The target is TusD, a sulfurtransferase complex subunit from Buchnera aphidicola: MKYMLVITGPIYGNQNAITGLLFARNLFSSGNNISSIFFYCNGVTNANINYSPDYNEFNLLQAWIDLHKKFRVKLKICTSAALRRGVISNKKKNMNQISIHFQFIGLIEIVQEMKNCDRIIQF

The starting nanobody, numbered sequentially rather than by an antibody scheme: QVQLVETGGGLVQPGGSLRLSCAASGFTFSDFMSGWARQVPGKGLEWVSYIDSELDTDYQDSVKGRFTISRDNAKSTVYLQMNSLKPEDTAVYYCATLYLDESTRLIRLSWGQGTQVTVSS

The predicted pose of the binder on its target:
């Protein structure tokens, strides 16, 4: 089956985003596909390169990057949700708070991609 | 089940205005994206505008600056204010909603019946 995951859970503060990561790992191990992972609402904080976990804490940002590199799953961040939360990228000013492994996407474009998925699950 | 009812279509002269309404029922309106798509004669279905639960909006380039989407959660209603209408805006306009089924965590898509907008001299 082809999935899209919508991550609304923040990188820190609750378990929703890490639950989504573990679900994504399970989907790939079970022979399913994930077309993209859409980071929305507070989920946009998952893309922030200034995230600094303590020494012994799970590094969820790196875990998303590792998933992307291993399975080539696209990591997409809602443009408007990111701007609202001060998670920005401005290449002209060399001011980038967002990991290069995440791509901006608008609401209309992501809805168009959802039509091509068998299931869309929110975390 | 989820039902969407559009109103506000009609015939208008170029440069005129219309306001479309989409009333939703069968679910709590608070945690979903809603918007408008249109079926232009001779073209496929195209998305026009979306508004999300945080009131963030997105618009197709051809309508930016002319159309404004808004929502009233107390009335479970989404609005599309269409100004400076052009003949190429002639289409059937459909309300659409992406809503979360809390029991399954699946996001589902529901459509209204459509309302005709005709921009003609």
């Amino acid at each position: 089956m082809k999935y899209m995951l919508v991550i609304t859970g923040p990188i820190y503060g609750n378990q929703n985003a890490i639950t989504g990561l573990l679900f994504a790992r399970n989907l790939f191990s079970s022979g399913n596909n994930i077309s993209s992972i859409f980071f929305y609402c507070n989920g946009v904080t998952n893309a922030n390169i200034n995230y600094s976990p303590d020494y012994n804490e799970f590094n969820l940002l790196q875990a998303w990057i590792d998933l992307h590199k291993k399975f080539r799953v696209k990591l997409k961040i809602c443009t408007s949700a990111a701007l609202r939360r001060g998670v920005i990228s401005n290449k002209k000013k060399n001011m980038n708070q967002i990991s290069i492994h995440f791509q901006f996407i608008g609401l209309i474009e992501i809805v168009q991609e959802m039509k091509n998925c068998d299931r869309i699950i929110q975390f | 089940q989820v039902q969407l009812v559009e109103t506000g279509g009609g015939l208008v002269q170029p440069g005129g205005s219309l306001r479309l309404s989409c009333a939703a029922s069968g679910f709590t309106f608070s945690d979903f994206m809603s918007g408008w798509a249109r079926q232009v004669p001779g073209k496929g279905l195209e998305w026009v505008s979306y508004i999300d639960s945080e009131l963030d909006t997105d618009y197709q380039d051809s309508v930016k600056g002319r159309f404004t989407i808004s929502r009233d959660n107390a009335k479970s209603t989404v609005y599309l204010q269409m100004n400076s209408l052009k003949p190429e805006d002639t289409a059937v306009y459909y309300c659409a909603t992406l809503y979360l089924d809390e029991s399954t965590r699946l996001i589902r898509l529901s459509w209204g019946q459509g309302t005709q907008v005709t921009v003609s001299s």

All structures and binding effects described here are inferred by computation, not observed in experiments.

In the binder's CDR2, Tyr50 rests against target Val111, and Leu55 grazes target Arg84. Binder Glu54 touches the target's Cys41, makes a backbone hydrogen bond with Arg84 and forms a salt bridge with Arg85. Do Y50H, E54L and L55Q together make a better, worse or equivalent binder?

A far worse one, by prediction, with no reliable bound structure. Losing the salt bridge may contribute, but the three replacements cannot be separated. The starting design remains the parent sequence, on which variants are built until one improves on it.

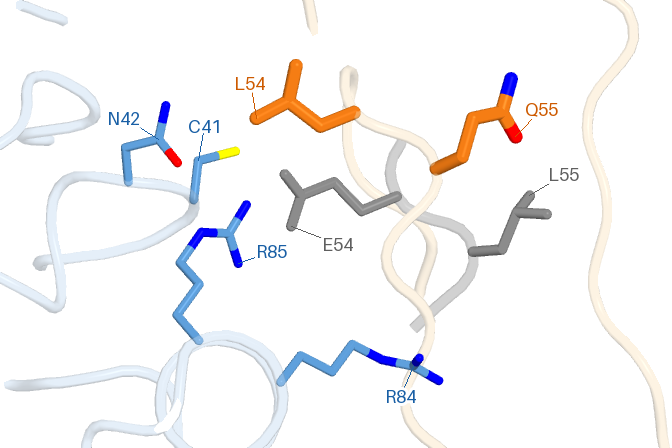
E54L and L55Q near target Cys41, Arg84 and Arg85, with old side chains in gray, new ones in orange and target residues in blue. Here and below, any dashes link polar atoms that lie close in one sampled model; the text goes by what most predictions agree on, which may be fewer bonds.

Arg105, in the binder's CDR3, pairs backbone to backbone with target Gln122 and also hydrogen-bonds to that backbone through its side chain. Might the R105P variant be expected to bind more poorly?

Yes, poorer binding is expected. Proline keeps the backbone bond and leans on target Ile121, but loses the side-chain bond. Packing by binder Asp52, Leu98 and Leu100 also suffers, suggesting that the rigid ring changes how the nanobody sits.

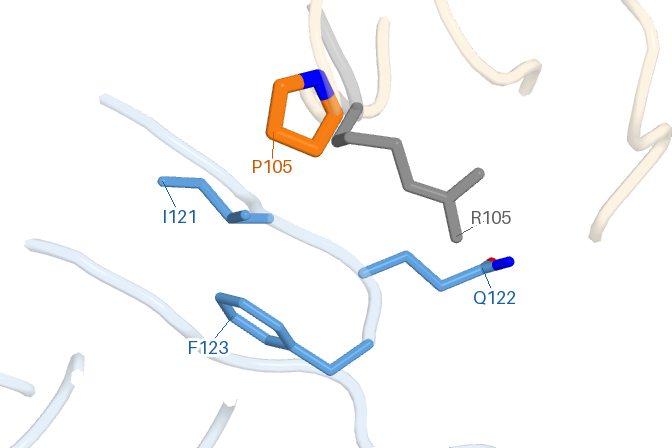
R105P beside target Ile121, Gln122 and Phe123.

Binder Tyr59 brushes target Ile108, while binder Arg105 holds the backbone of target Gln122. Would Y59H with R105Y disrupt binding?

Yes, predicted binding is severely disrupted, and no convincing complex emerges. A bulky ring at 105 may fit poorly beside the target's strand, though the replacement at 59 could also be responsible.

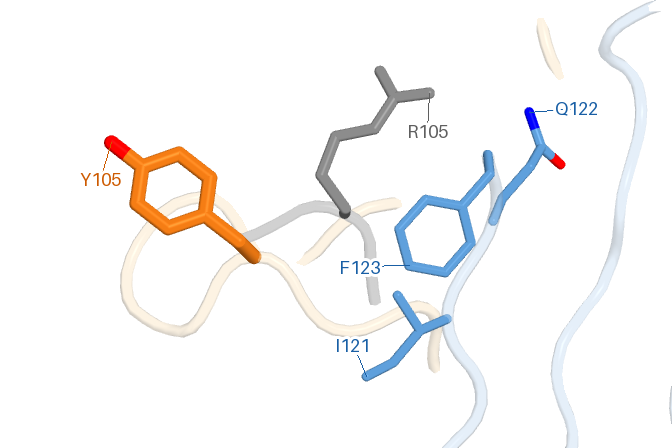
R105Y next to target Ile121, Gln122 and Phe123.

In the binder's CDR1, Thr28 has no lasting contact with the target, and Met33 lies against target Leu107. How do T28N and M33I fare: better, worse or equivalent?

About equivalent in predicted binding. Ile33 reaches both Leu107 and Val111 of the target, and binder Tyr50 gains contact with target Ile108. This nonpolar patch seems to accept a branched side chain, but the added contacts bring no clear benefit, and neither replacement is kept.

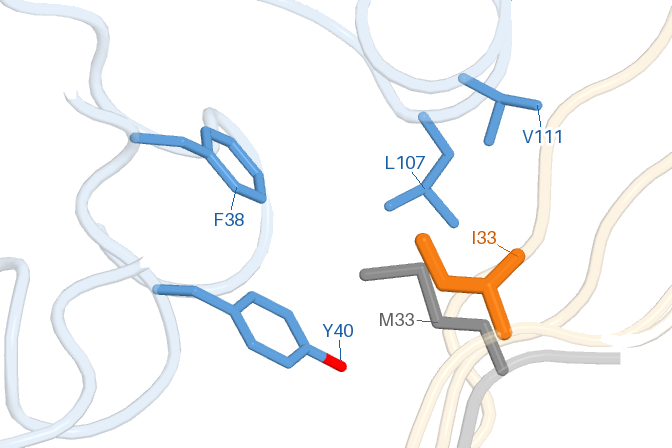
M33I among target Phe38, Tyr40, Leu107 and Val111.

Binder Asp52 hydrogen-bonds to target Tyr40 and nestles against it and Leu107, while binder Leu100 touches target Gln122. Might a variant with D52R and L100N bind more poorly?

Yes, much poorer binding is expected, and the nanobody cannot be placed with confidence. Arginine probably crowds a spot suited to a short hydrogen-bond acceptor, although the lost leucine may matter too.

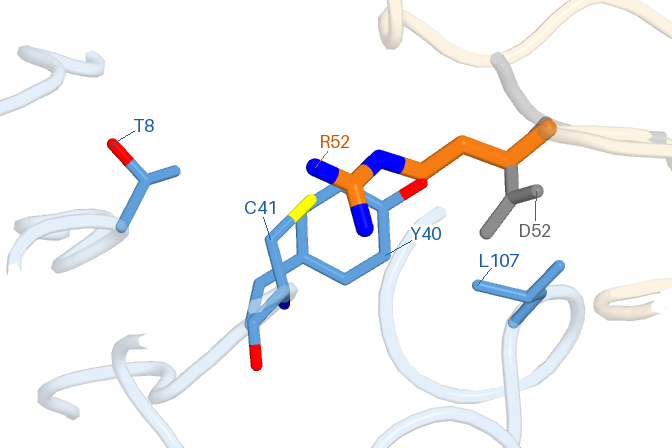
D52R, laid onto the parent sequence's pose, near target Thr8, Tyr40, Cys41 and Leu107.

Binder Ile107 fits against the target's Val6, Ile120 and Gln122 and shares a backbone hydrogen bond with Ile120. Binder Leu55 only skims target Arg84. Would L55S with I107F disrupt binding?

Yes, modelled binding is badly disrupted, leaving no trustworthy structure. The likelier cause is I107F, since a large ring could pry the paired backbones apart, but it is not tested alone.

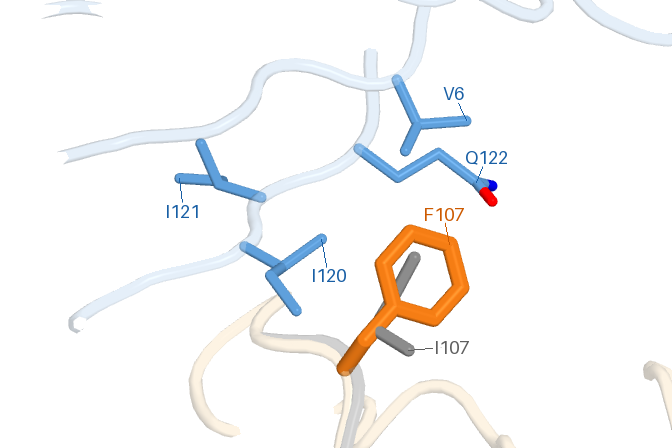
I107F beside target Val6, Ile120, Ile121 and Gln122.

Asp58, in the binder's CDR2, sits against target Leu107 and Ile108 and hydrogen-bonds to their backbone. Evaluate D58N: better binder, worse binder, or equivalent?

Worse, according to the prediction. Asn58 makes no persistent contact. Binder Tyr50 picks up target Ile108, but some packing on target Val111 and Ser80 disappears. Target Leu107 and Ile108 begin a helix, where exposed backbone NH groups favor a negative charge, so a neutral amide is probably a poor substitute despite its similar shape.

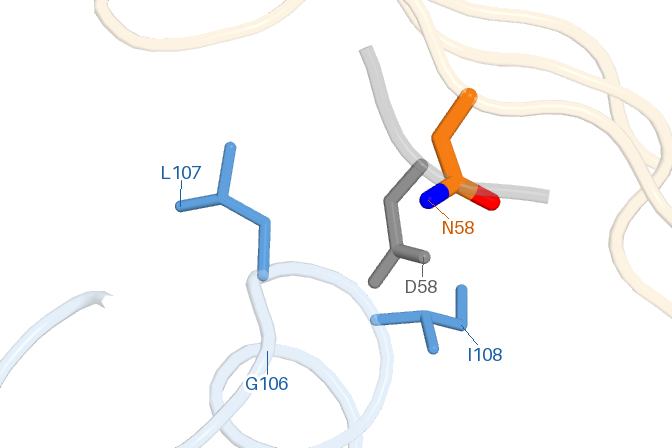
D58N at target Gly106, Leu107 and Ile108.

Binder Asp56 touches target Ser80 and forms a salt bridge with target Arg84, whereas binder Asp31 has no stable partner on the target. Might D31E with D56N be expected to weaken binding?

No, predicted binding is similar. Asn56 still meets Ser80 and now hydrogen-bonds to Arg84, so a neutral polar group appears sufficient here. The parent sequence stays as it is.

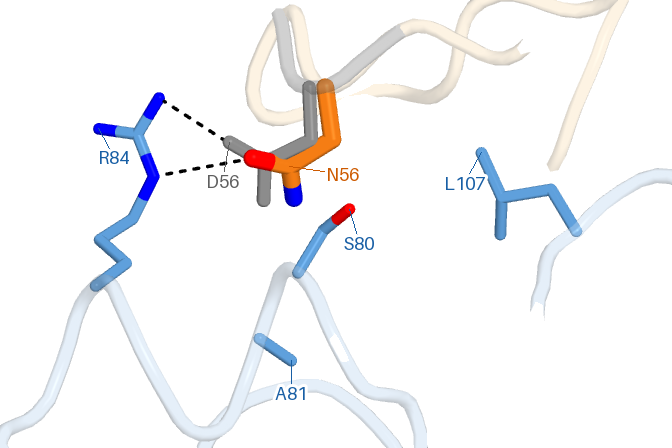
D56N near target Ser80, Ala81, Arg84 and Leu107.

Binder Tyr59 makes only glancing contact with target Ile108. Would Y59P disrupt binding?

Yes, computed binding is weaker. Proline loses that contact, which alone seems too small to explain the result. It also removes a backbone NH and restricts the chain, which may unsettle the binder's neighboring Asp58.

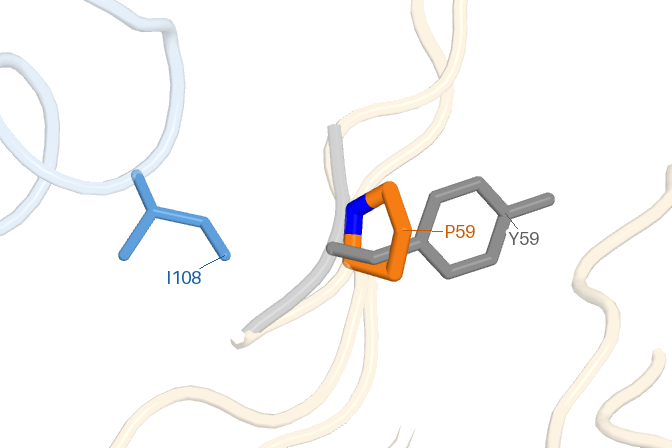
Y59P beside target Ile108.

Binder Tyr50 meets target Val111, Leu55 lightly touches target Arg84, and Arg105 bonds to target Gln122. Is a variant with Y50Q, L55E and R105L better, worse or equivalent?

It is predicted to be far worse, with no dependable binding arrangement. Giving up both an aromatic surface and arginine's side-chain hydrogen bond is a plausible cause, though no single replacement can be blamed.

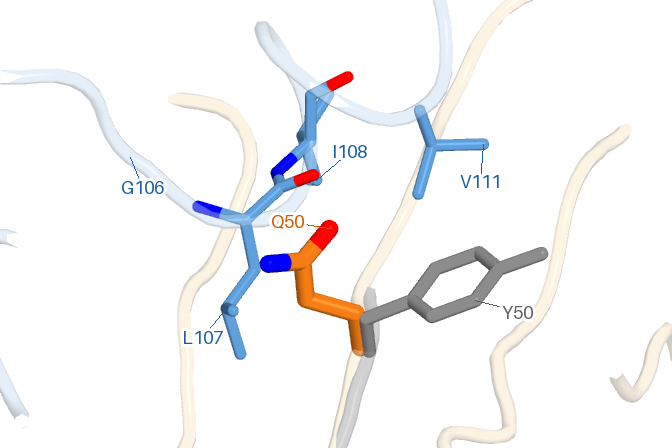
Y50Q, laid onto the parent sequence's pose, with target Gly106, Leu107, Ile108 and Val111.

Binder Met33 presses on target Leu107, and binder Ser53 just reaches target Tyr40. Might the variant carrying M33V and S53I bind more poorly?

No, binding is expected to stay about the same. Val33 brushes target Leu107 and Val111, Ile53 brushes target Tyr40 and Cys41, and binder Tyr50 adds contact with target Ile108. The new side chains may touch too lightly to matter, and they are not carried forward.

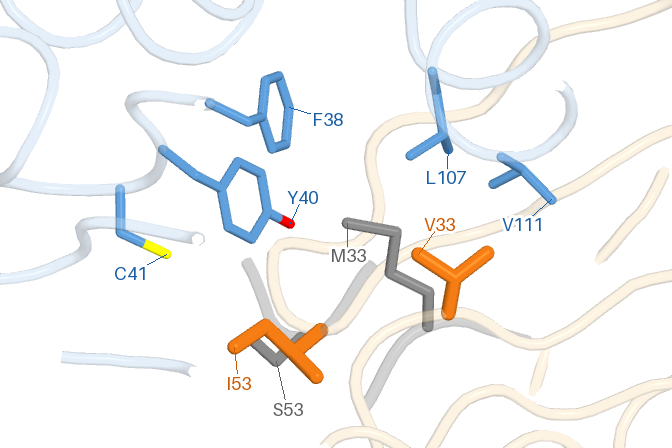
M33V and S53I with target Phe38, Tyr40, Cys41, Leu107 and Val111.

Binder Asp58 caps the target helix through the backbone of Leu107 and Ile108. Would D58S disrupt binding?

Yes, the predicted loss is large, and no credible complex forms. Serine is both uncharged and shorter than aspartate. Alongside the milder loss from D58N, this suggests that charge and reach each count here.

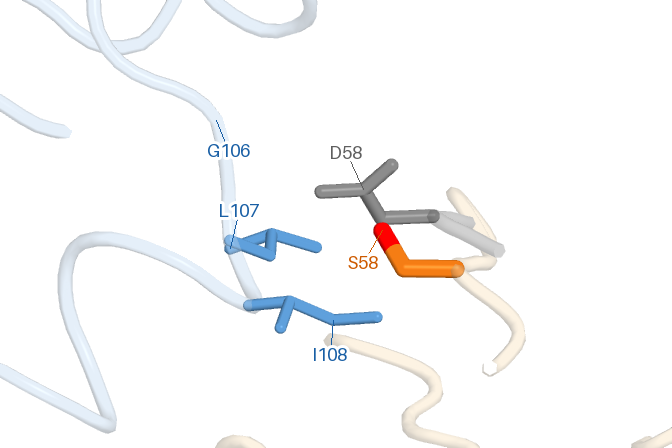
D58S next to target Gly106, Leu107 and Ile108.

The ring of binder Tyr50 lies on target Val111. Evaluate Y50F: better binder, worse binder, or equivalent?

A better binder, by prediction. Phe50 contacts target Leu107 as well as Val111, although binder Arg105 loses its side-chain bond to target Gln122. Removing the hydroxyl probably lets the ring settle into this nonpolar patch, consistent with the poor showing of variants containing the more polar histidine or glutamine. Y50F joins the parent sequence.

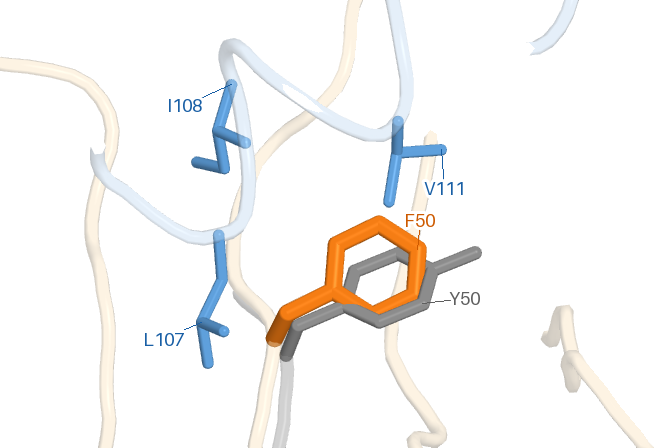
Y50F against target Leu107, Ile108 and Val111.

Binder Asp56 now touches and hydrogen-bonds to target Ser80 while keeping its salt bridge to target Arg84. In CDR3, binder Leu106 lies along target Arg119 and Ile121. Might D56T with L106E be expected to bind more poorly?

No, it is predicted to bind better. Thr56 contacts target Ser80 and Leu107 and hydrogen-bonds to Arg84, though binder Glu54 loses its packing on that arginine. Glu106 forms a salt bridge with target Arg119 and still touches Ile121. The gain could come from threonine's methyl group, the new charge pair or both. Both replacements enter the parent sequence.

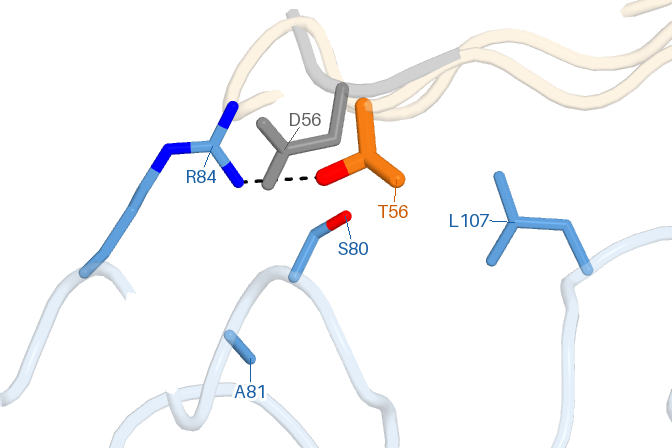
D56T among target Ser80, Ala81, Arg84 and Leu107.

In the binder's CDR2, Ile51 grazes target Leu107 and Ser53 grazes target Tyr40. Would I51K with S53G disrupt binding?

Yes, modelled binding declines. Lys51 still skims Leu107, Gly53 loses steady contact, and binder Met33 gains contact with target Tyr40. These small shifts do not explain the decline. Perhaps the added charge or glycine's flexibility destabilizes the loop. Neither replacement is kept.

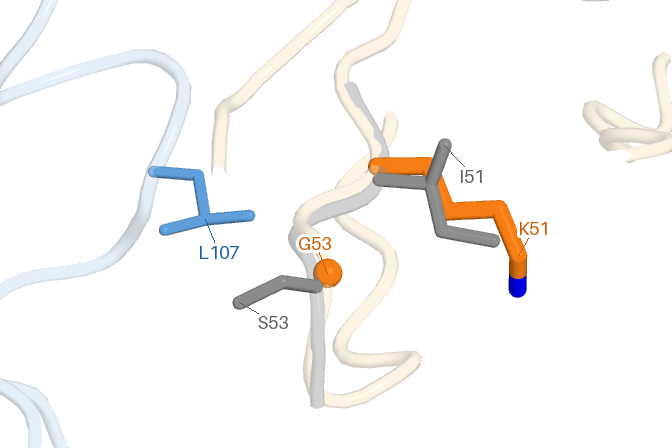
I51K and S53G near target Leu107.

Binder Met33 rests on target Leu107, while Asp101 and Leu109 in CDR3 make no sustained contact with the target. Do M33I, D101I and L109M give a better, worse or equivalent binder?

A better one, as computed. Ile33 lightly touches target Tyr40, Leu107 and Val111, Met109 just reaches target Val111 and Lys115, and Ile101 remains unengaged. In the binder's framework, Trp47 gains a hydrogen bond to target Gln112, and Trp111 meets target Lys115. The benefit may therefore come from a subtle reseating of the nanobody. M33I made little difference earlier alongside T28N, and no one replacement can take the credit. All three are kept.

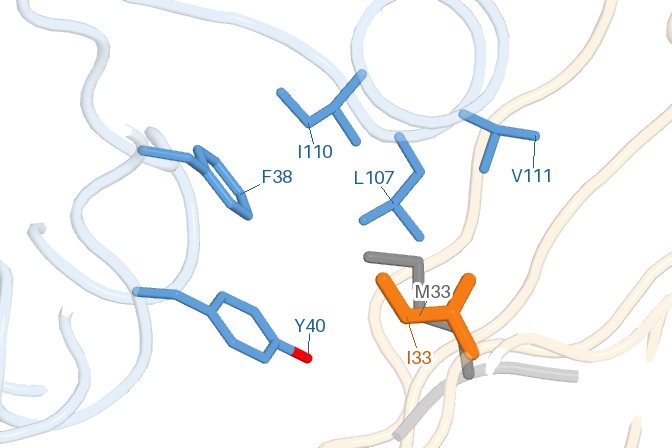
M33I with target Phe38, Tyr40, Leu107, Ile110 and Val111.

The best design overall carries M33I, Y50F, D56T, D101I, L106E and L109M, and is predicted to bind far better than the start, with a confidently modelled interface: QVQLVETGGGLVQPGGSLRLSCAASGFTFSDFISGWARQVPGKGLEWVSFIDSELTTDYQDSVKGRFTISRDNAKSTVYLQMNSLKPEDTAVYYCATLYLIESTREIRMSWGQGTQVTVSS

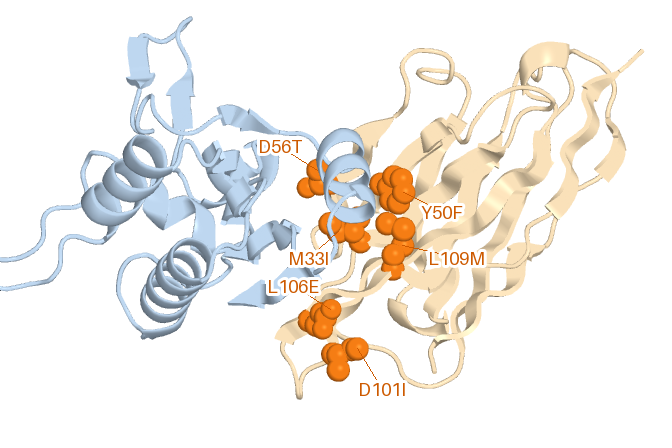
The final complex, with the target in pale blue, the binder in pale orange and side chains that differ from the start as orange spheres.

Against TusD, the predictions favor a binder that covers the nonpolar helix face at target Leu107, Ile108, Val111 and Met114. Binder Trp47, Phe50 and Leu98 do this, helped by a medium-sized hydrophobic residue at 33. The clearest preferences, each isolated by single replacements, are phenylalanine over tyrosine at 50 and aspartate at 58 to cap the helix.

Around that patch, the favored design pairs binder Asp52 with target Tyr40, Glu54 with target Arg84 and Arg85, and Glu106 with target Arg119. A small polar residue such as threonine suits binder position 56. In CDR3, Arg105 and Ile107 make backbone bonds to the target's last strand, with the isoleucine tucked against target Val6.

The predictions argue against asparagine or serine at binder position 58 and proline at 59 or 105. With less certainty, since these came with other replacements, they also discourage histidine or glutamine at 50, lysine at 51, arginine at 52, glycine at 53, losing the acid at 54, other substitutes for Arg105 and a bulky ring at 107.